Student: Which surface of the target does this nanobody cover?

Tutor: The target is a VOC family protein from Kribbella. The nanobody covers a short helix and neighbouring strands and loops, where aromatic and aliphatic side chains mix with polar and charged ones. All structures and binding effects here are computed predictions, not laboratory measurements.

Student: The target sequence is: MEDPSKTTPRAASEDLGMGRIVHVEIVAEDHDRAAKFYREVFAWEVTPAPVPDGYLLAATGPGEGIDGAIMSSRYQSQPTIAWIEVDDLQATLEGARAAGGTPIGEIQDLPGVGRLSYLRDTEGVLVGLRQA

The starting nanobody is: QVQLQESGGGLVQAGGSLRLSCAGSGRIDDDYTMAWFRQAPGKEREFVSSIFWGNGRTVYRDSVKGRFTIARDNAANAVYLQMNSLKPEDTAVYYCAAIIGPYLPHYWGQGTQVTVSS

Here is the predicted structure of the unmutated complex.
Amino acid sequence: MEDPSKTTPRAASEDLGMGRIVHVEIVAEDHDRAAKFYREVFAWEVTPAPVPDGYLLAATGPGEGIDGAIMSSRYQSQPTIAWIEVDDLQATLEGARAAGGTPIGEIQDLPGVGRLSYLRDTEGVLVGLRQA
Amino acid sequence: QVQLQESGGGLVQAGGSLRLSCAGSGRIDDDYTMAWFRQAPGKEREFVSSIFWGNGRTVYRDSVKGRFTIARDNAANAVYLQMNSLKPEDTAVYYCAAIIGPYLPHYWGQGTQVTVSS
């Protein structure tokens, strides 16, 4: 049996120490019209995601930065959603609750992407969380 | 865990009406969007209409605007799709879904068949 200290859950601060934005979603009334704008102005490569219609993946360019998505307001009314990658999703949700946030829904496991969840921060802003 | 069950499908003449129901069991968070999708033979599943569970805002695909009405009843834990002026092109299996994330509907019903004869 491994040492109990090795199996001890990581400290809350350690589990919450890494939280980088890795994906950003832009919500649009007409996602195809929005995709045209971003392609023309910023040369984004925008392609359909392998999910129900109305979600477009956006490759925003080579080099530093992050990629994102453009999606239909049929699924979401918040104009922009940031996705934060974390080391331990369960611990992050517990820490978020203790800090005044509200975890939303259940943790979902999406093959090829990771474990996903949502929370509302103290200001009511919806944020996505991913554990790779 | 949310479970969804559709009902109300059937055979109807063109120009007629049907009302679909989607009963949820289990708590539906205010942050969920409830939606109807449909899939005709040989076609991909497509969005029909959605309603935000918390605030009731609705969205419709263009081809059904003015003919279909989505509604919610939070107390009954249910969503409805009133379909008027039905056309043969509306023939499909209709699915209810609960969506909170952008990649996949989190929960799906089993589907209910709607057949519109000319």

How do they meet?

Tutor: Numbering runs sequentially along each chain, without an antibody scheme. In CDR1, the nanobody's D31 forms a salt bridge with target R120. CDR2 and the framework meet the helix around target R74 and Y75, while CDR3 lies against target Y55, M71, I104 and Y118.

Student: What do I100V and L104I in CDR3 do as a first step?

Tutor: They leave the score about level, so the starting design stays. Valine keeps target Y118 but loses target I104, while the nanobody's new isoleucine rests on target L110 as leucine did. These modest aliphatic changes appear tolerated.

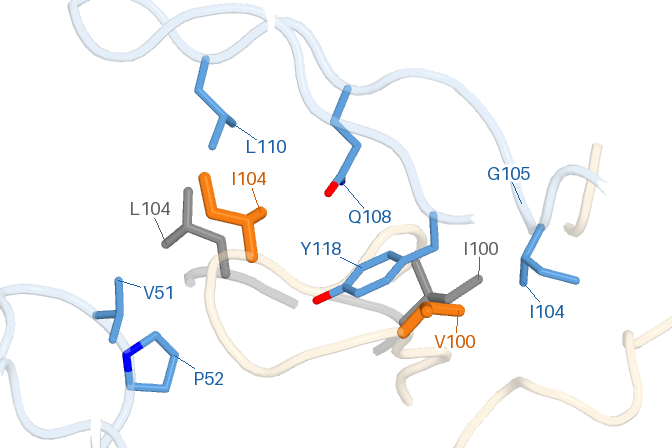
I100V and L104I near target I104, L110 and Y118, with old side chains gray, new ones orange and target residues blue. Only one of the repeated predictions is pictured each time, with dashes for its possible hydrogen bonds; a bond that most other predictions lack is treated as absent in the text.

Student: What about R57S in CDR2 with I100W?

Tutor: That variant is far inferior by the score. R57 was hydrogen-bonded to the backbone of target S73, and I100 lay against target I104 and Y118. Now the nanobody cannot be placed reliably. Tryptophan may be too bulky, though losing arginine could also matter.

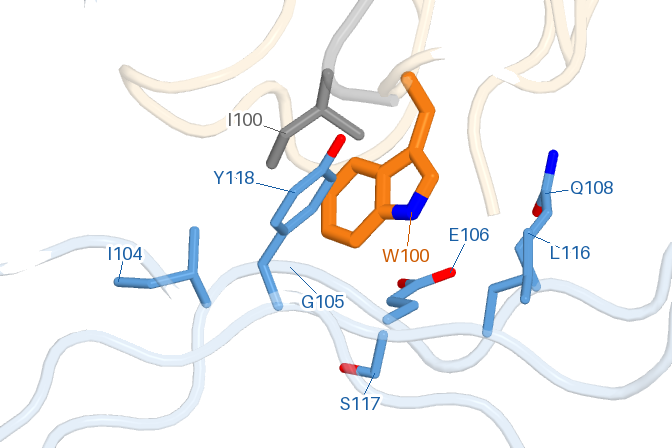
I100W beside target I104, L116 and Y118.

Student: And F52H in CDR2 with Y103L in CDR3?

Tutor: This pair is superior by the score and becomes the best design so far. Histidine gives up phenylalanine's packing on target Y75 and Q76 but hydrogen-bonds to target S77, as the nanobody's N55 now does. Leucine keeps target Y55 and exchanges target V51 for W83. Elsewhere, the nanobody's D29 gains a salt bridge with target R120, while some contacts lapse, including its Q1 bond to target E106. A polar ring plausibly suits the serine, but either mutation could be responsible.

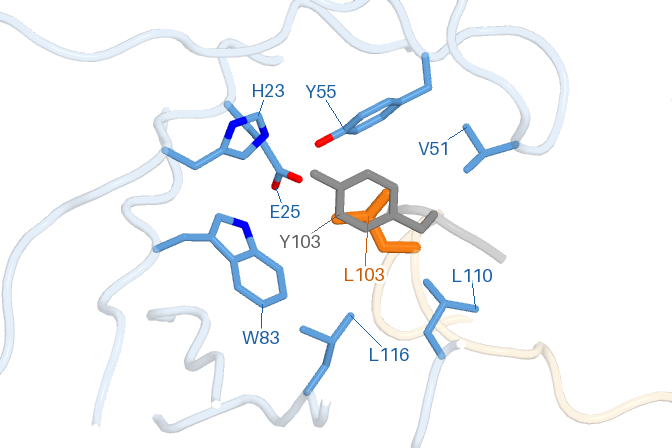
Y103L among target V51, Y55 and W83.

Student: With those carried forward, how do Y32K in CDR1 and R57Q fare?

Tutor: By the score they are far inferior, and no dependable pose emerges. Y32 only grazed target I104 and G105, and R57 now only grazed target E29, S73 and S77, so the contacts do not explain the drop.

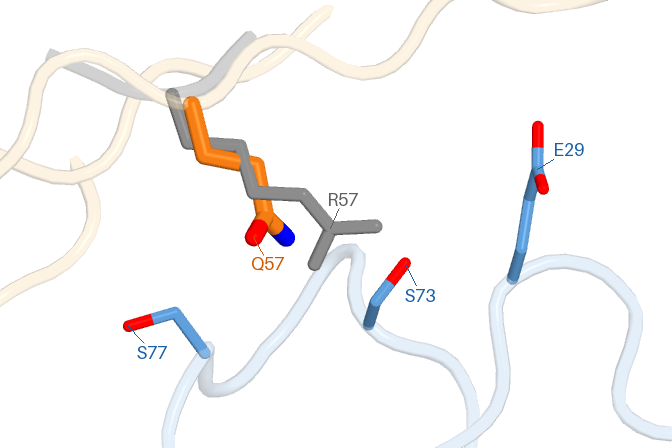
R57Q near target E29, S73 and S77.

Student: What happens with D31V in CDR1 and S50L in CDR2?

Tutor: The result is far inferior by the score. Valine touches target I104 and L126 but loses the salt bridge to target R120. Leucine leans on target R74 without serine's hydrogen bond to its backbone. Greasy contacts seem a poor replacement for these polar ones.

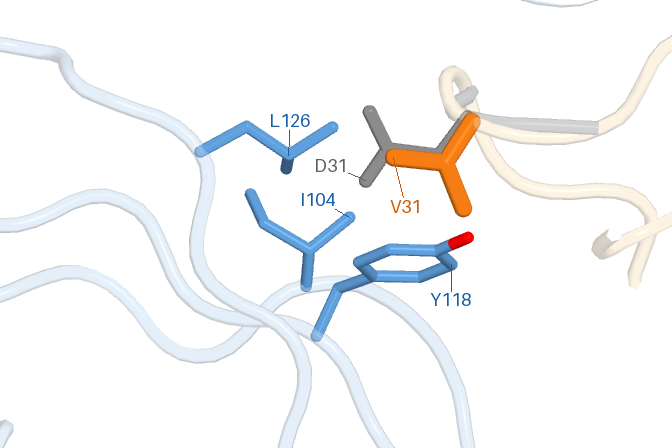
D31V near target I104, Y118 and L126, with the old binder laid onto the new pose.

Student: How about G101W and P102M in CDR3?

Tutor: They are far inferior by the score, leaving the placement uncertain. G101 skimmed target Y118, and P102 sat against target Y55, M71 and Y75. The larger side chains may not fit, and replacing glycine and proline could also reshape the loop.

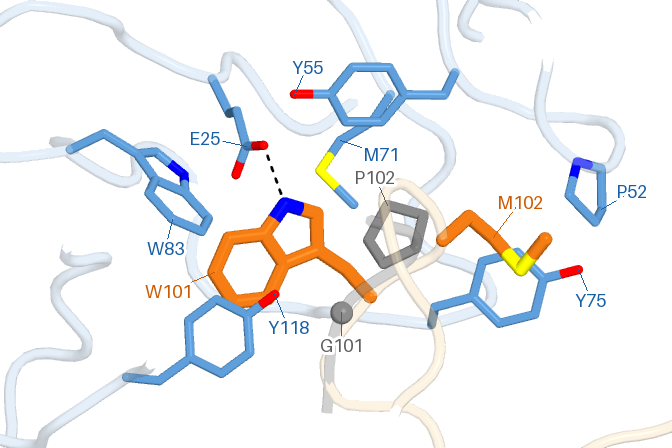
G101W and P102M among target Y55, M71, Y75 and Y118.

Student: What comes of D31Y with L103R?

Tutor: This step is far inferior by the score and yields no trustworthy pose. Tyrosine cannot reproduce aspartate's salt bridge to target R120, and arginine brings charge where leucine met the rings of target Y55 and W83. Either could be costly.

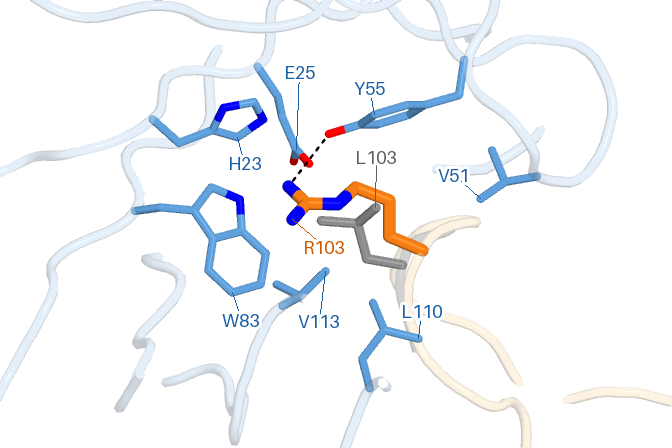
L103R near target E25, Y55 and W83.

Student: And D29N, Y32R and T33V together in CDR1?

Tutor: The trio is far inferior by the score. Asparagine loses the salt bridge to target R120, arginine finds no stable partner where tyrosine brushed the target, and valine cannot make threonine's hydrogen bond to the backbone of target Y75. The nanobody's N55 also loses target S77. This step cannot separate those effects.

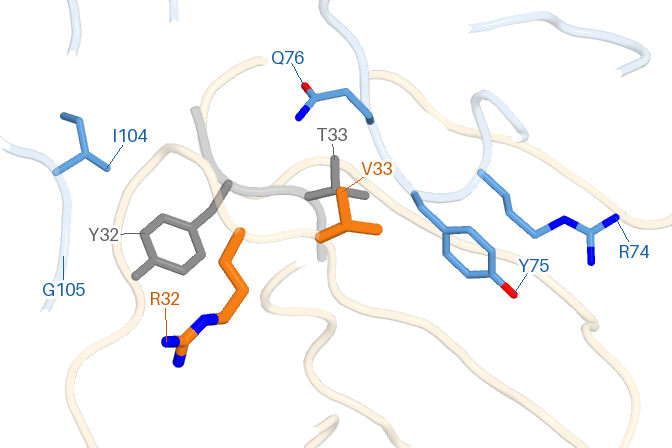
T33V and Y32R with target R74, Y75, I104 and G105.

Student: What do Y32S and G101V give?

Tutor: A design far inferior by the score, with no reliable arrangement. Both original residues touched the target only lightly, so contacts explain little. Perhaps the tyrosine supports the nanobody's loops, or glycine permits a turn that branched valine resists.

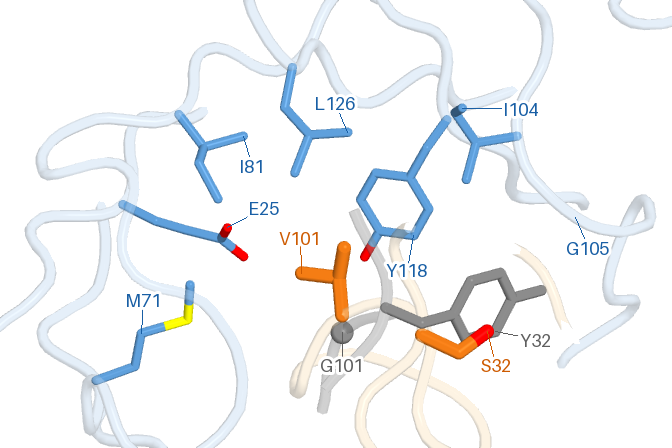
G101V and Y32S near target M71, I104 and Y118.

Student: How does D31Q with S50Y compare?

Tutor: It is far inferior by the score. Glutamine keeps target L126 and makes a backbone hydrogen bond with target Q76, but loses target R120. Tyrosine bonds to target S73 and rests on target R74, giving up serine's backbone bond there. Apparently the new hydrogen bonds do not make up for the lost interactions.

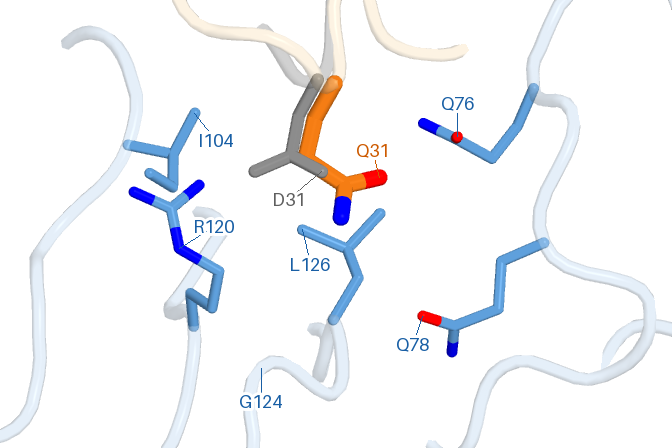
D31Q beside target Q76, R120 and L126.

Student: What about G101L and L103F?

Tutor: They are far inferior by the score, and the pose is unresolved. Leucine adds bulk where glycine skimmed target Y118, and phenylalanine enlarges the side chain facing target Y55 and W83. Suspicion grows that position 101 needs glycine, although it never changes alone.

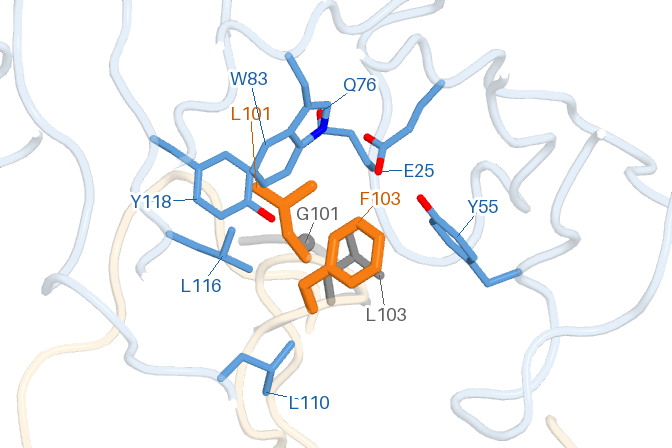
G101L and L103F among target Y55, W83 and Y118.

Student: And D31N with I99L and P102A in CDR3?

Tutor: That combination is superior by the score and is carried forward. Asparagine replaces the salt bridge to target R120 with a hydrogen bond, keeps target L126 and adds a backbone bond with target Q76. L99 rests on target Y75 as isoleucine did. Alanine retains proline's contacts with target Y55, M71 and Y75 and adds target P52. Credit cannot be divided, but position 31 evidently can do without charge here, and position 102 without proline's ring.

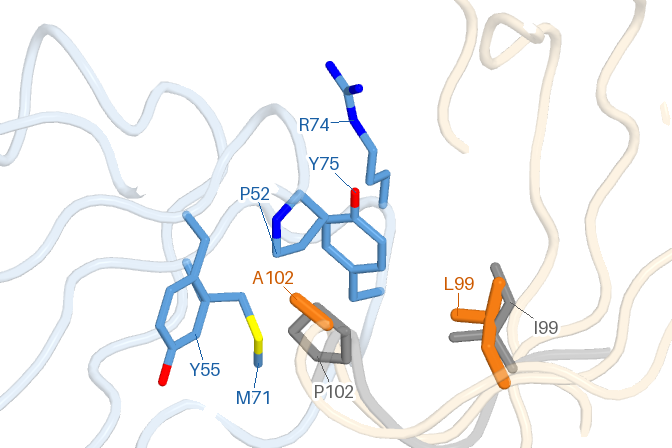
P102A and I99L near target P52, Y55, M71 and Y75.

Student: From there, what do D29V, S50L and L103V do?

Tutor: They make the design far inferior by the score, with no credible pose. Gone are the groups that bonded to target R120 and the backbone of target R74, and the side chain facing target Y55 and W83 is shorter. Lost polar anchoring is a plausible cause.

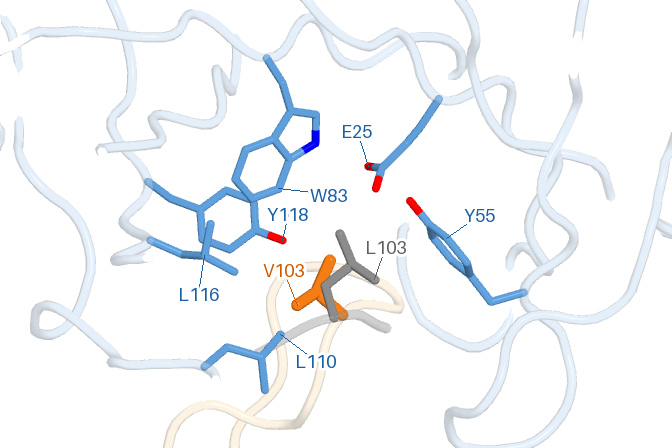
L103V near target Y55, W83 and L116.

Student: What about D29T, N31D and G101P?

Tutor: By the score this is far inferior, and its placement is doubtful. Threonine removes the charge that paired position 29 with target R120. Aspartate at 31 engaged that arginine in earlier designs, so the other mutations look more suspect. Proline could constrain the backbone where glycine brushed target M71, Y75 and Y118.

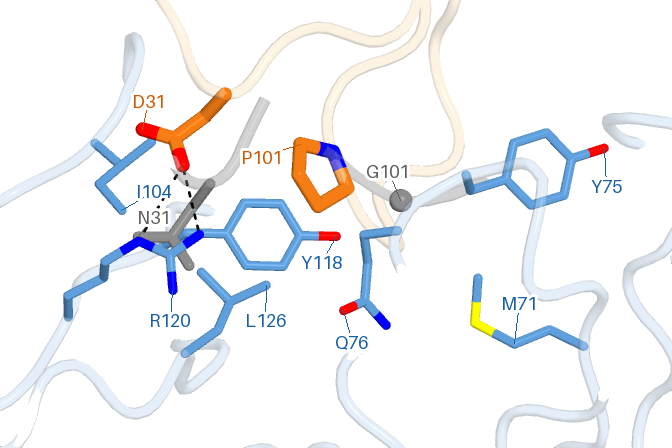
N31D and G101P with target Y75, Q76, Y118 and R120.

Student: How do L99R and I100G turn out?

Tutor: They are far inferior by the score, without a convincing pose. L99 lay on target Y75, while I100 met target Y118 and L126 and made a backbone bond with target Q76. Adding charge and stripping away a side chain probably spoils this hydrophobic fit.

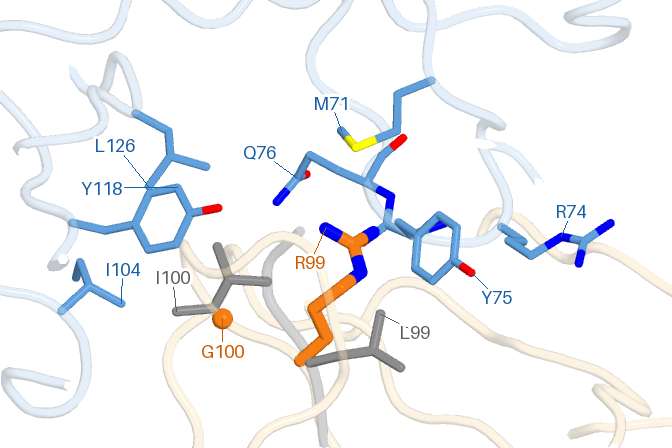
L99R and I100G near target Y75, Y118 and L126, with the variant laid onto the earlier design's pose.

Student: And T33V with L104N?

Tutor: This pair is superior by the score, making it the best design so far. Valine stays against target Y75 without threonine's hydrogen bond. Asparagine trades leucine's packing on target Q108, L116 and Y118 for a backbone hydrogen bond with target Q108, and the nanobody's N31 gains contact with target I104. Neither mutation is isolated, but the earlier drop involving T33V now seems more likely to stem from D29N or Y32R.

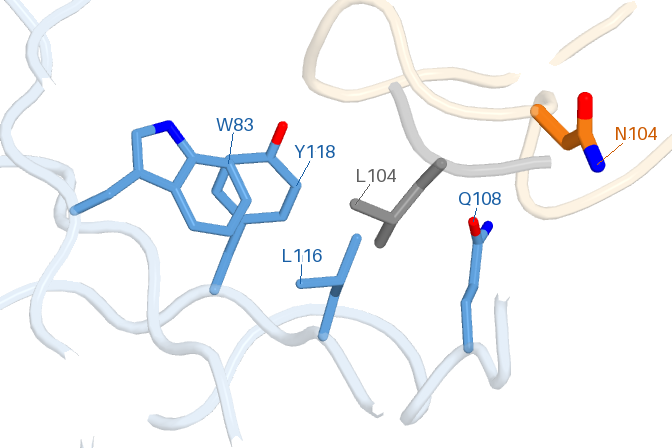
L104N beside target Q108, L116 and Y118.

Student: What do A102I and L103F bring?

Tutor: The variant is inferior by the score and is set aside. Isoleucine keeps target Y55, M71 and Y75 but loses target P52. Phenylalanine reaches target V51 and L110 as well as target L116, leucine's partner by this stage, and the nanobody's H106 bonds to target Q108. The added contacts do not explain the decline, though extra bulk may shift the loop unfavorably.

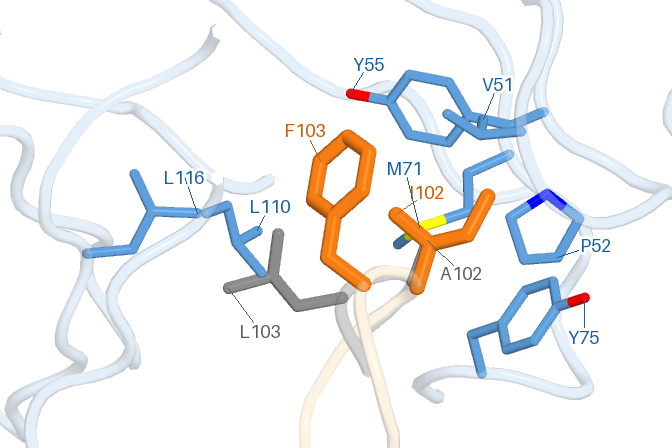
A102I and L103F among target V51, P52, Y55, L110 and L116.

Student: Which design is best overall?

Tutor: The one carrying D31N, T33V, F52H, I99L, P102A, Y103L and L104N. It is far superior to the start by the score, and its interface is confidently predicted.

Its sequence is: QVQLQESGGGLVQAGGSLRLSCAGSGRIDDNYVMAWFRQAPGKEREFVSSIHWGNGRTVYRDSVKGRFTIARDNAANAVYLQMNSLKPEDTAVYYCAALIGALNPHYWGQGTQVTVSS

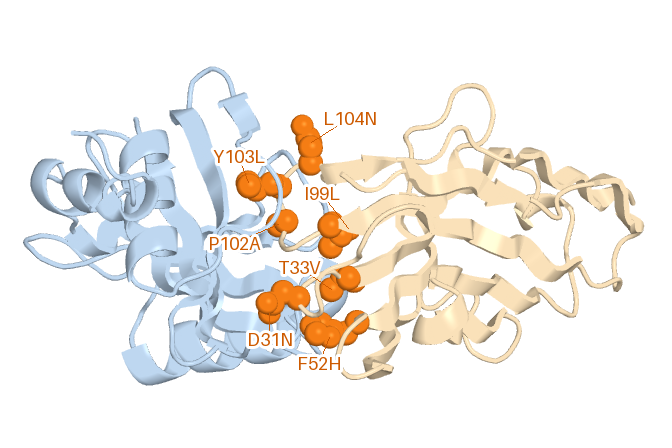
The whole final complex, with the target pale blue, the binder pale orange and side chains that differ from the start as orange spheres.

Student: So what does this target want from a binder?

Tutor: The predictions favor short polar side chains facing target R120, with aspartate at nanobody position 29 and asparagine or aspartate at 31. Around the helix, they favor serine at 50 for the backbone of target R74, and histidine at 52 and asparagine at 55 for target S77. The nanobody's F47 and V59 also cradle target R74.

For the hydrophobic surface, they favor modest aliphatic residues: the nanobody's V33 and L99 on target Y75, its I100 on target I104, Y118 and L126, its A102 against target P52, Y55 and M71, and its L103 on target L116. Its N104, H106 and Y107 add hydrogen bonds at target Q108 and E106.

They disfavor designs that replace the nanobody's G101, Y32 or R57, enlarge its S50, drop a link to target R120, or put large rings or positive charge into positions 99 to 103. Because the mutations always come in groups, each preference remains an inference.